# Antibody mutants against a PTS system IIB component

The target was the PTS system N-acetylglucosamine-specific IIB component, Glc family, from Actinomycetes.

Target sequence: MSQAADILAALGGAQNVVEIEPCITRLRTEVRDPSLVDERALRAAGAHGVLTSGDVVQVVLGPTADVVASDIDDLL

Starting Fv, numbered sequentially along each chain: VH: EVQLVQSGAEVKKPGASVKVSCKASGYTFTNYAMHWVRQAPGQGLEWIGGIAQLFRYPIYRRKFQGRVTMTADTSTSTVYMELSSLRSEDTAVYYCARGLRGSLAYWGQGTLVTVSS VL: DVQVTQSPSSLSASVGDRVTITCRSSQSLRYSETTDRLSWYLHKPGKAPQLLIYEASKRASGVPDRFSGSGSGTDFTLTISSLQPEDFATYYCMQLLNLRATFGQGTKVEIK

Modelled complex:
């Protein structure tokens, strides 16, 4: 499927996501339950890194982060 | 060519429910959320909610929470909106619209729902 | 909830006039450094709404270049540079930043 769909699923699906916004090279996401976030799946979907702090999960994607964020918003 | 084709007009009594369908074609159905918007006579456009069909996850305007249900059938590329406990102020034209980049780029033809005694 | 308010509620104009409609949001609609989640629609009785402008300033496919959008943050403007007979309609702004959309109340553009 698309990279956007894979990332959203790896974040625990649409029901687990409170907020997504692009931040230069990263997706900054807020999730309801961080234990549902699958870091291996995020890396398989193209993440160069994953930074987790509480309910905030940052997915490092590089220069395409804005496009991917917009693609995720289209799914929602 | 993207097309959204809605079910036909409905006449309902107060207290009943209505279910409107929206069949999509011309694009990958699960790649774009579907939204529902209505316009009552003499009123502006009002967003009702949307559904992320890939995840079967709806988000409703808070005003409609508890009265609206949005579902999708991926095998037929069809989204449904059901509105219950109808009242006269629910008389409106109901539109489905496909999301794109925080906008509603493609619209169905509209479905008139009339609620009268 | 994010509110958007249009001004004016209605206006009368002649063919060839420049028309300006504003939309103010109760909070910033910035999505990224270069984009805002504000769109503009044209709506005529008996027809589905038509997208004119998305991401505050980008013209939708097939929309004449007399339509332009500007602004960022909380203040946005739709401009029709030279009003045509087919432009008499009601215009709406809409925000969709936080998964829940809100339409402005509409601006009716009438022939003078």

Every structure and binding outcome described here was computed, and none was measured.

## The target's C-terminal helix and tail

Heavy A52F with light Y31W was predicted to bind far worse than the starting design. Heavy Ala52 had rested against target Leu76, while light Tyr31 had lain against target Pro22 and hydrogen-bonded to Ala69, Ser70 and Asp73. The mutant could not be placed reliably on the target. Crowding was plausible, but neither mutation could be blamed alone.

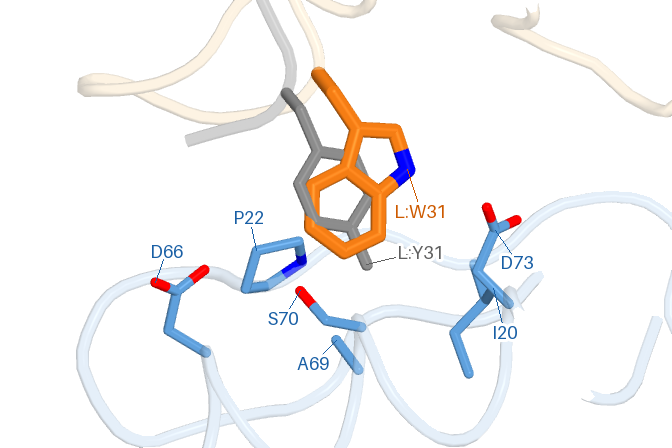
Light Y31W near target Pro22, Ala69, Ser70 and Asp73, with the old side chain gray, the new one orange and target residues blue. In every panel, a dashed line is a polar contact in that particular model; the text follows the consensus of the predictions, so the two can differ.

Heavy Y32E was predicted to weaken binding greatly. The tyrosine had leaned against target Asp74, and the mutant had no dependable binding geometry. Placing one carboxylate beside another probably caused repulsion.

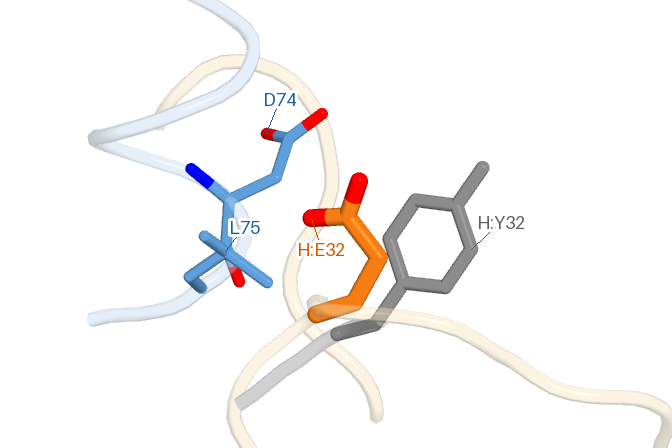
Heavy Y32E, overlaid on the parent's pose, beside target Asp74 and Leu75.

Heavy R101Q left the antibody far less likely to bind, by the model. The arginine had formed salt bridges with target Asp71 and Asp74 and a hydrogen bond to the Ser70 backbone. The mutant's placement was uncertain, but glutamine presumably lacked the reach and charge to suit this acidic helix.

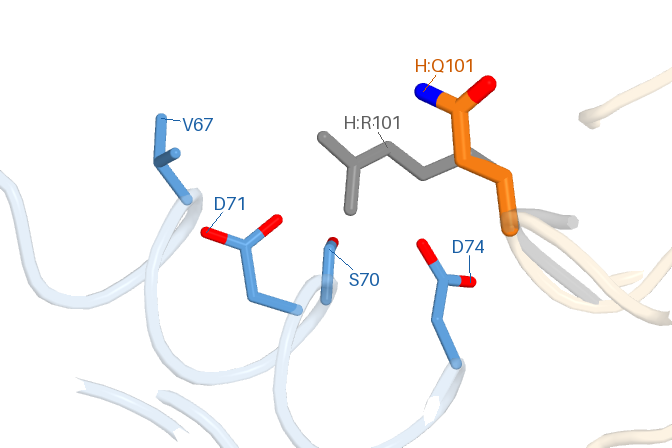
Heavy R101Q, overlaid on the parent's pose, with target Ser70, Asp71 and Asp74.

Heavy G99K was predicted to strengthen binding greatly, and this mutant became the parent sequence. Where glycine had made no lasting contact, lysine reached from CDR-H3 to target Asp73, forming a salt bridge and a hydrogen bond to its backbone. Light Tyr31 lost its hold on that aspartate, but the new charge pair apparently more than compensated.

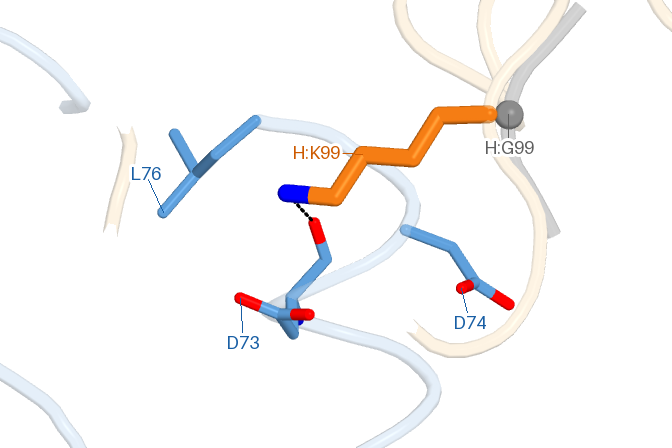
Heavy G99K with target Asp73, Asp74 and Leu76.

Light L99R was predicted to bind better than this new parent and was carried forward. Arginine preserved leucine's contact with target Leu76 and added hydrogen bonds to the backbone of Ala14 and Val17, probably because its long stem could pack while its tip reached carbonyl oxygens. Light Asn98 also gained a hydrogen bond to the target Val18 backbone, while heavy Lys99 lost contact with target Leu76.

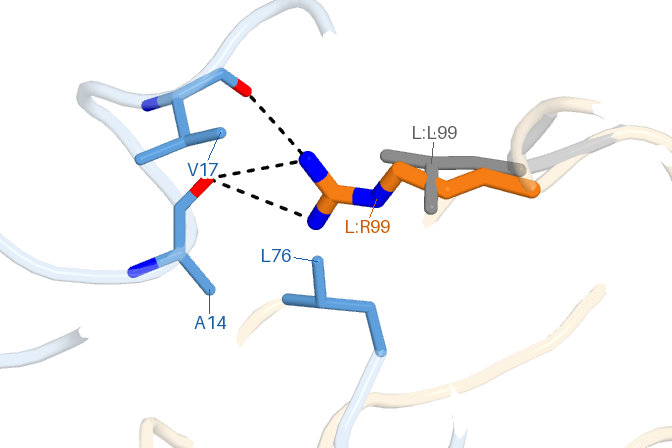
Light L99R with target Ala14, Val17 and Leu76.

## CDR-H2 and the light-chain loops

Heavy F55W left predicted binding about the same, so phenylalanine stayed. Both rings covered target Leu8, Ala9, Gly13 and Ala14, suggesting that the smaller one already sufficed for this nonpolar patch.

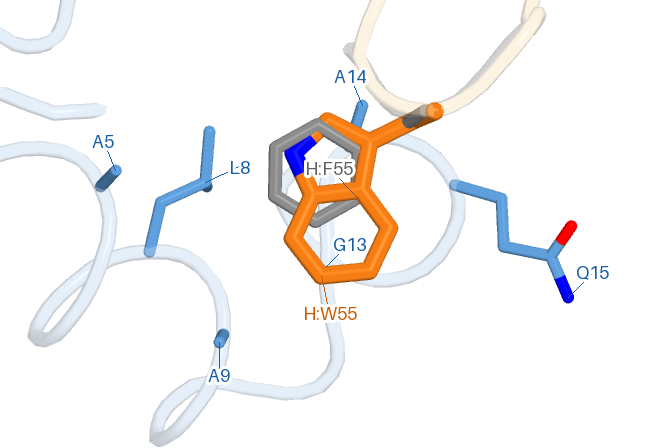
Heavy F55W with target Leu8, Ala9, Gly13 and Ala14.

With light S32T, the antibody was about as likely to bind, by the model, and the mutation was not kept. Serine had grazed target Pro22, whereas threonine lay against Asp66, an exchange with no evident benefit.

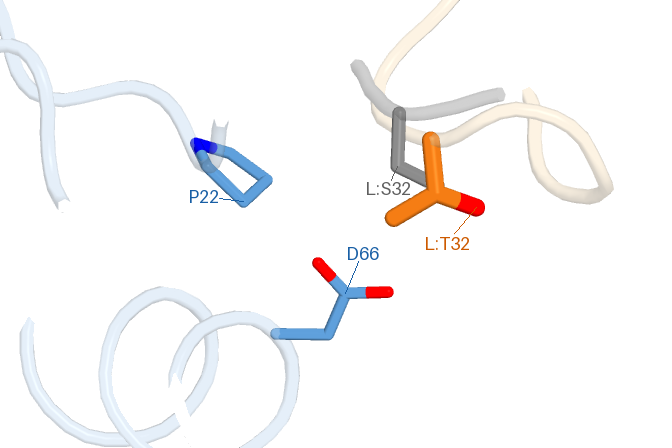
Light S32T with target Pro22 and Asp66.

Light L97G made no appreciable difference to predicted binding and was set aside. Leucine had only brushed target Asp73, and glycine made no consistent contact. The hydrogen bond from light Asn98 to target Val18 also disappeared, which suggested that it contributed little.

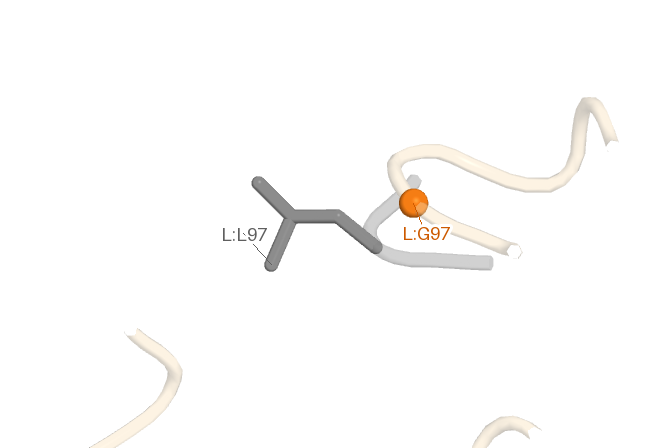
Light L97G, with no target residue close enough to be drawn.

Heavy Q53V with light Y31F was predicted to strengthen binding, and both mutations entered the parent sequence. Valine made glancing contact with target Leu75, where glutamine had had no steady partner. Phenylalanine gave up tyrosine's hydrogen bonds to the target Ala69 and Ser70 backbone but sat against Pro22, Ala69, Ser70 and Asp73. Light Ser32 settled onto target Pro22, and heavy Ala52 eased away from target Leu76. The tyrosine hydroxyl appeared dispensable here, though the gain could not be assigned to either mutation.

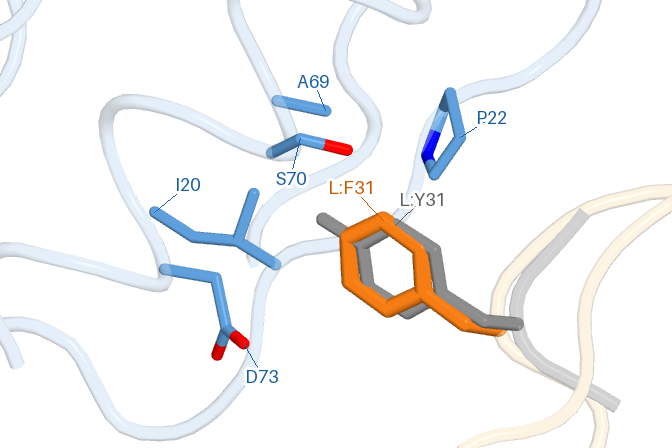
Light Y31F with target Pro22, Ala69, Ser70 and Asp73.

The heavy A52Y mutant was predicted to bind worse and was dropped. Alanine had skimmed target Ala14, Leu75 and Leu76, and tyrosine pressed against these and Leu8. However, heavy Phe55 lost its contacts with target Leu8, Ala9 and Gly13, so the added ring seemed to displace a more useful neighbor.

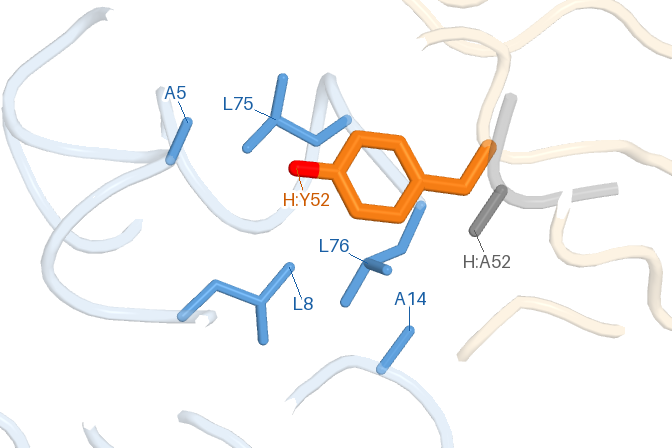
Heavy A52Y with target Leu8, Ala14, Leu75 and Leu76.

## The heavy-chain loops along the target's helices

Heavy N31D/L100V was predicted to bind about as well as the parent sequence, which was retained. Before and after, both positions lay at the fringe of target Asp74, with heavy position 31 also near target Leu75. Heavy Arg101 lost its packing against target Ser70 and its salt bridges to Asp71 and Asp74. The contacts did not explain why this cost so little.

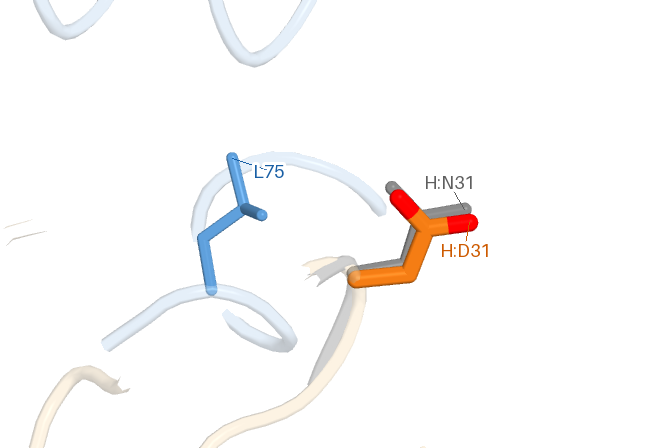
Heavy N31D with target Leu75.

Heavy Y32K left modelled binding essentially unchanged and was not adopted. Lysine maintained tyrosine's contact with target Asp74 and added a salt bridge, whose benefit may have been offset by losing the rigid ring.

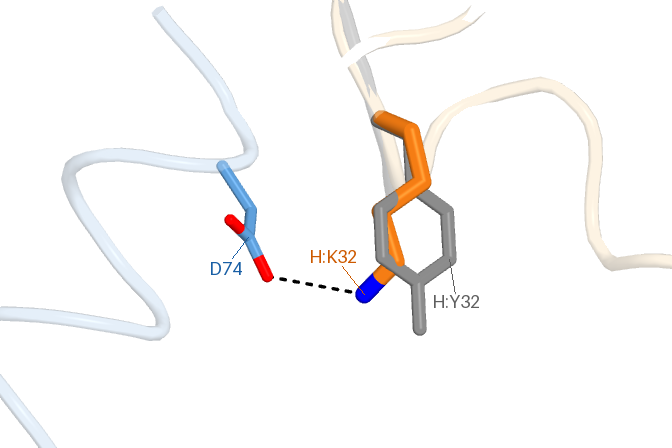
Heavy Y32K with target Asp74.

Heavy F55W, tried now in the updated parent sequence, was again neutral for predicted binding and was left out. Tryptophan covered the same patch as phenylalanine and also reached target Leu75, but the extra surface brought no clear return.

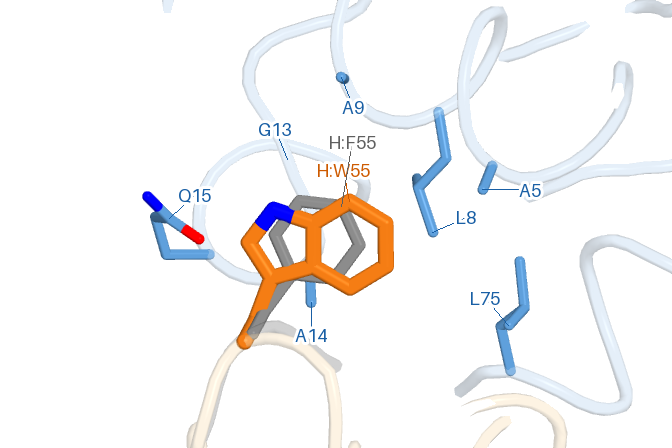
Heavy F55W with target Leu8, Ala9, Gly13, Ala14 and Leu75.

For heavy Y32N/L100Y, expected binding stayed level and the parent sequence stood. Asparagine loosened the contact with target Asp74, and the new tyrosine, like the leucine before it, hardly reached that residue. Unless the mutations offset each other, heavy position 32 did not require a ring, pointing to charge as glutamate's problem there.

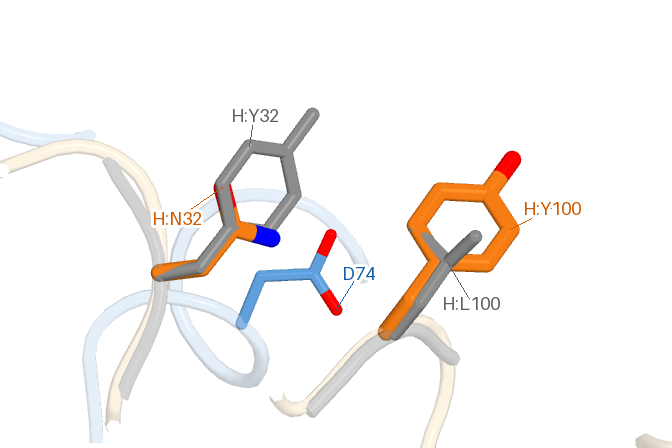
Heavy Y32N/L100Y with target Asp74.

Heavy F55L was predicted to weaken binding and was discarded. Leucine still met target Leu8, Gly13 and Ala14 but no longer Ala9. Since tryptophan had been tolerated, this patch probably favored a broad aromatic face.

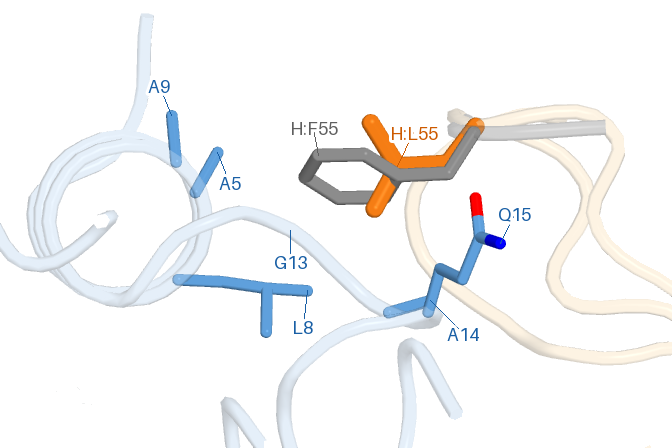
Heavy F55L with target Leu8, Ala9, Gly13 and Ala14.

Heavy A33N was less likely to bind, by the model, so alanine remained. Alanine had nestled against target Leu76 and shared a backbone hydrogen bond with Asp74. Asparagine instead leaned on target Leu75 and bonded to the Leu75 and Leu76 backbone. Heavy Leu100 gained contact with target Asp74 as heavy Tyr32 lost it, and heavy Lys99 lost its packing and salt bridge with target Asp73. The new bonds apparently did not repay this rearrangement.

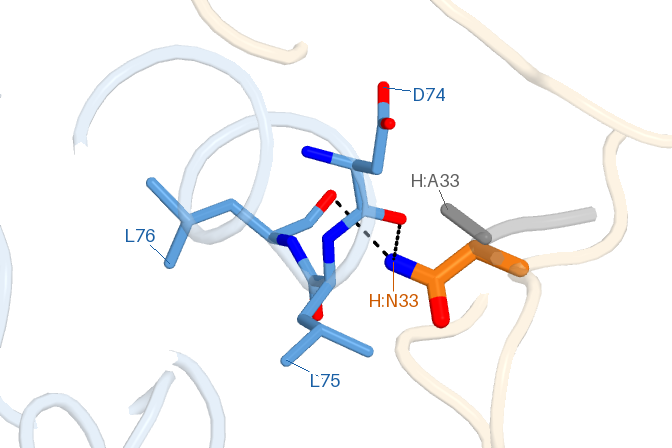
Heavy A33N with target Asp74, Leu75 and Leu76.

## The whole interface

The best design carried heavy Q53V/G99K and light Y31F/L99R. It was predicted to bind far better than the start, with a confidently modelled interface.

Final Fv: VH: EVQLVQSGAEVKKPGASVKVSCKASGYTFTNYAMHWVRQAPGQGLEWIGGIAVLFRYPIYRRKFQGRVTMTADTSTSTVYMELSSLRSEDTAVYYCARKLRGSLAYWGQGTLVTVSS VL: DVQVTQSPSSLSASVGDRVTITCRSSQSLRFSETTDRLSWYLHKPGKAPQLLIYEASKRASGVPDRFSGSGSGTDFTLTISSLQPEDFATYYCMQLLNRRATFGQGTKVEIK

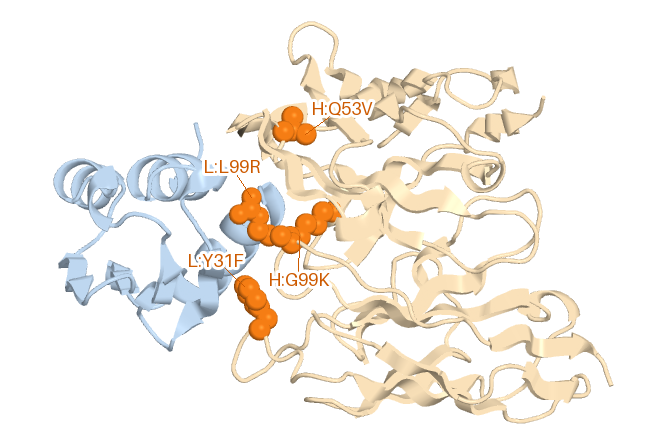
The final complex, with the target pale blue, the binder pale orange and side chains that differ from the start as orange spheres.

The predictions favored positive charge facing the target's acidic C-terminal helix. Heavy Lys99 gave the largest gain, joining light Arg37, which was never varied, at target Asp73. Arginine was strongly preferred to glutamine at heavy position 101, although its salt bridges alone may not explain why. Light position 99 favored an arginine able to reach the target backbone at Ala14 and Val17.

Around these charges, the model favored an aromatic ring at heavy position 55 and small side chains at heavy positions 33 and 52, near the target's tail. Phenylalanine at light position 31 and valine at heavy position 53 were supported only as a pair. The changes to avoid were an acid at heavy position 32, an aliphatic replacement such as leucine for heavy Phe55, and added bulk that gained contacts at the expense of heavy Phe55 or Lys99.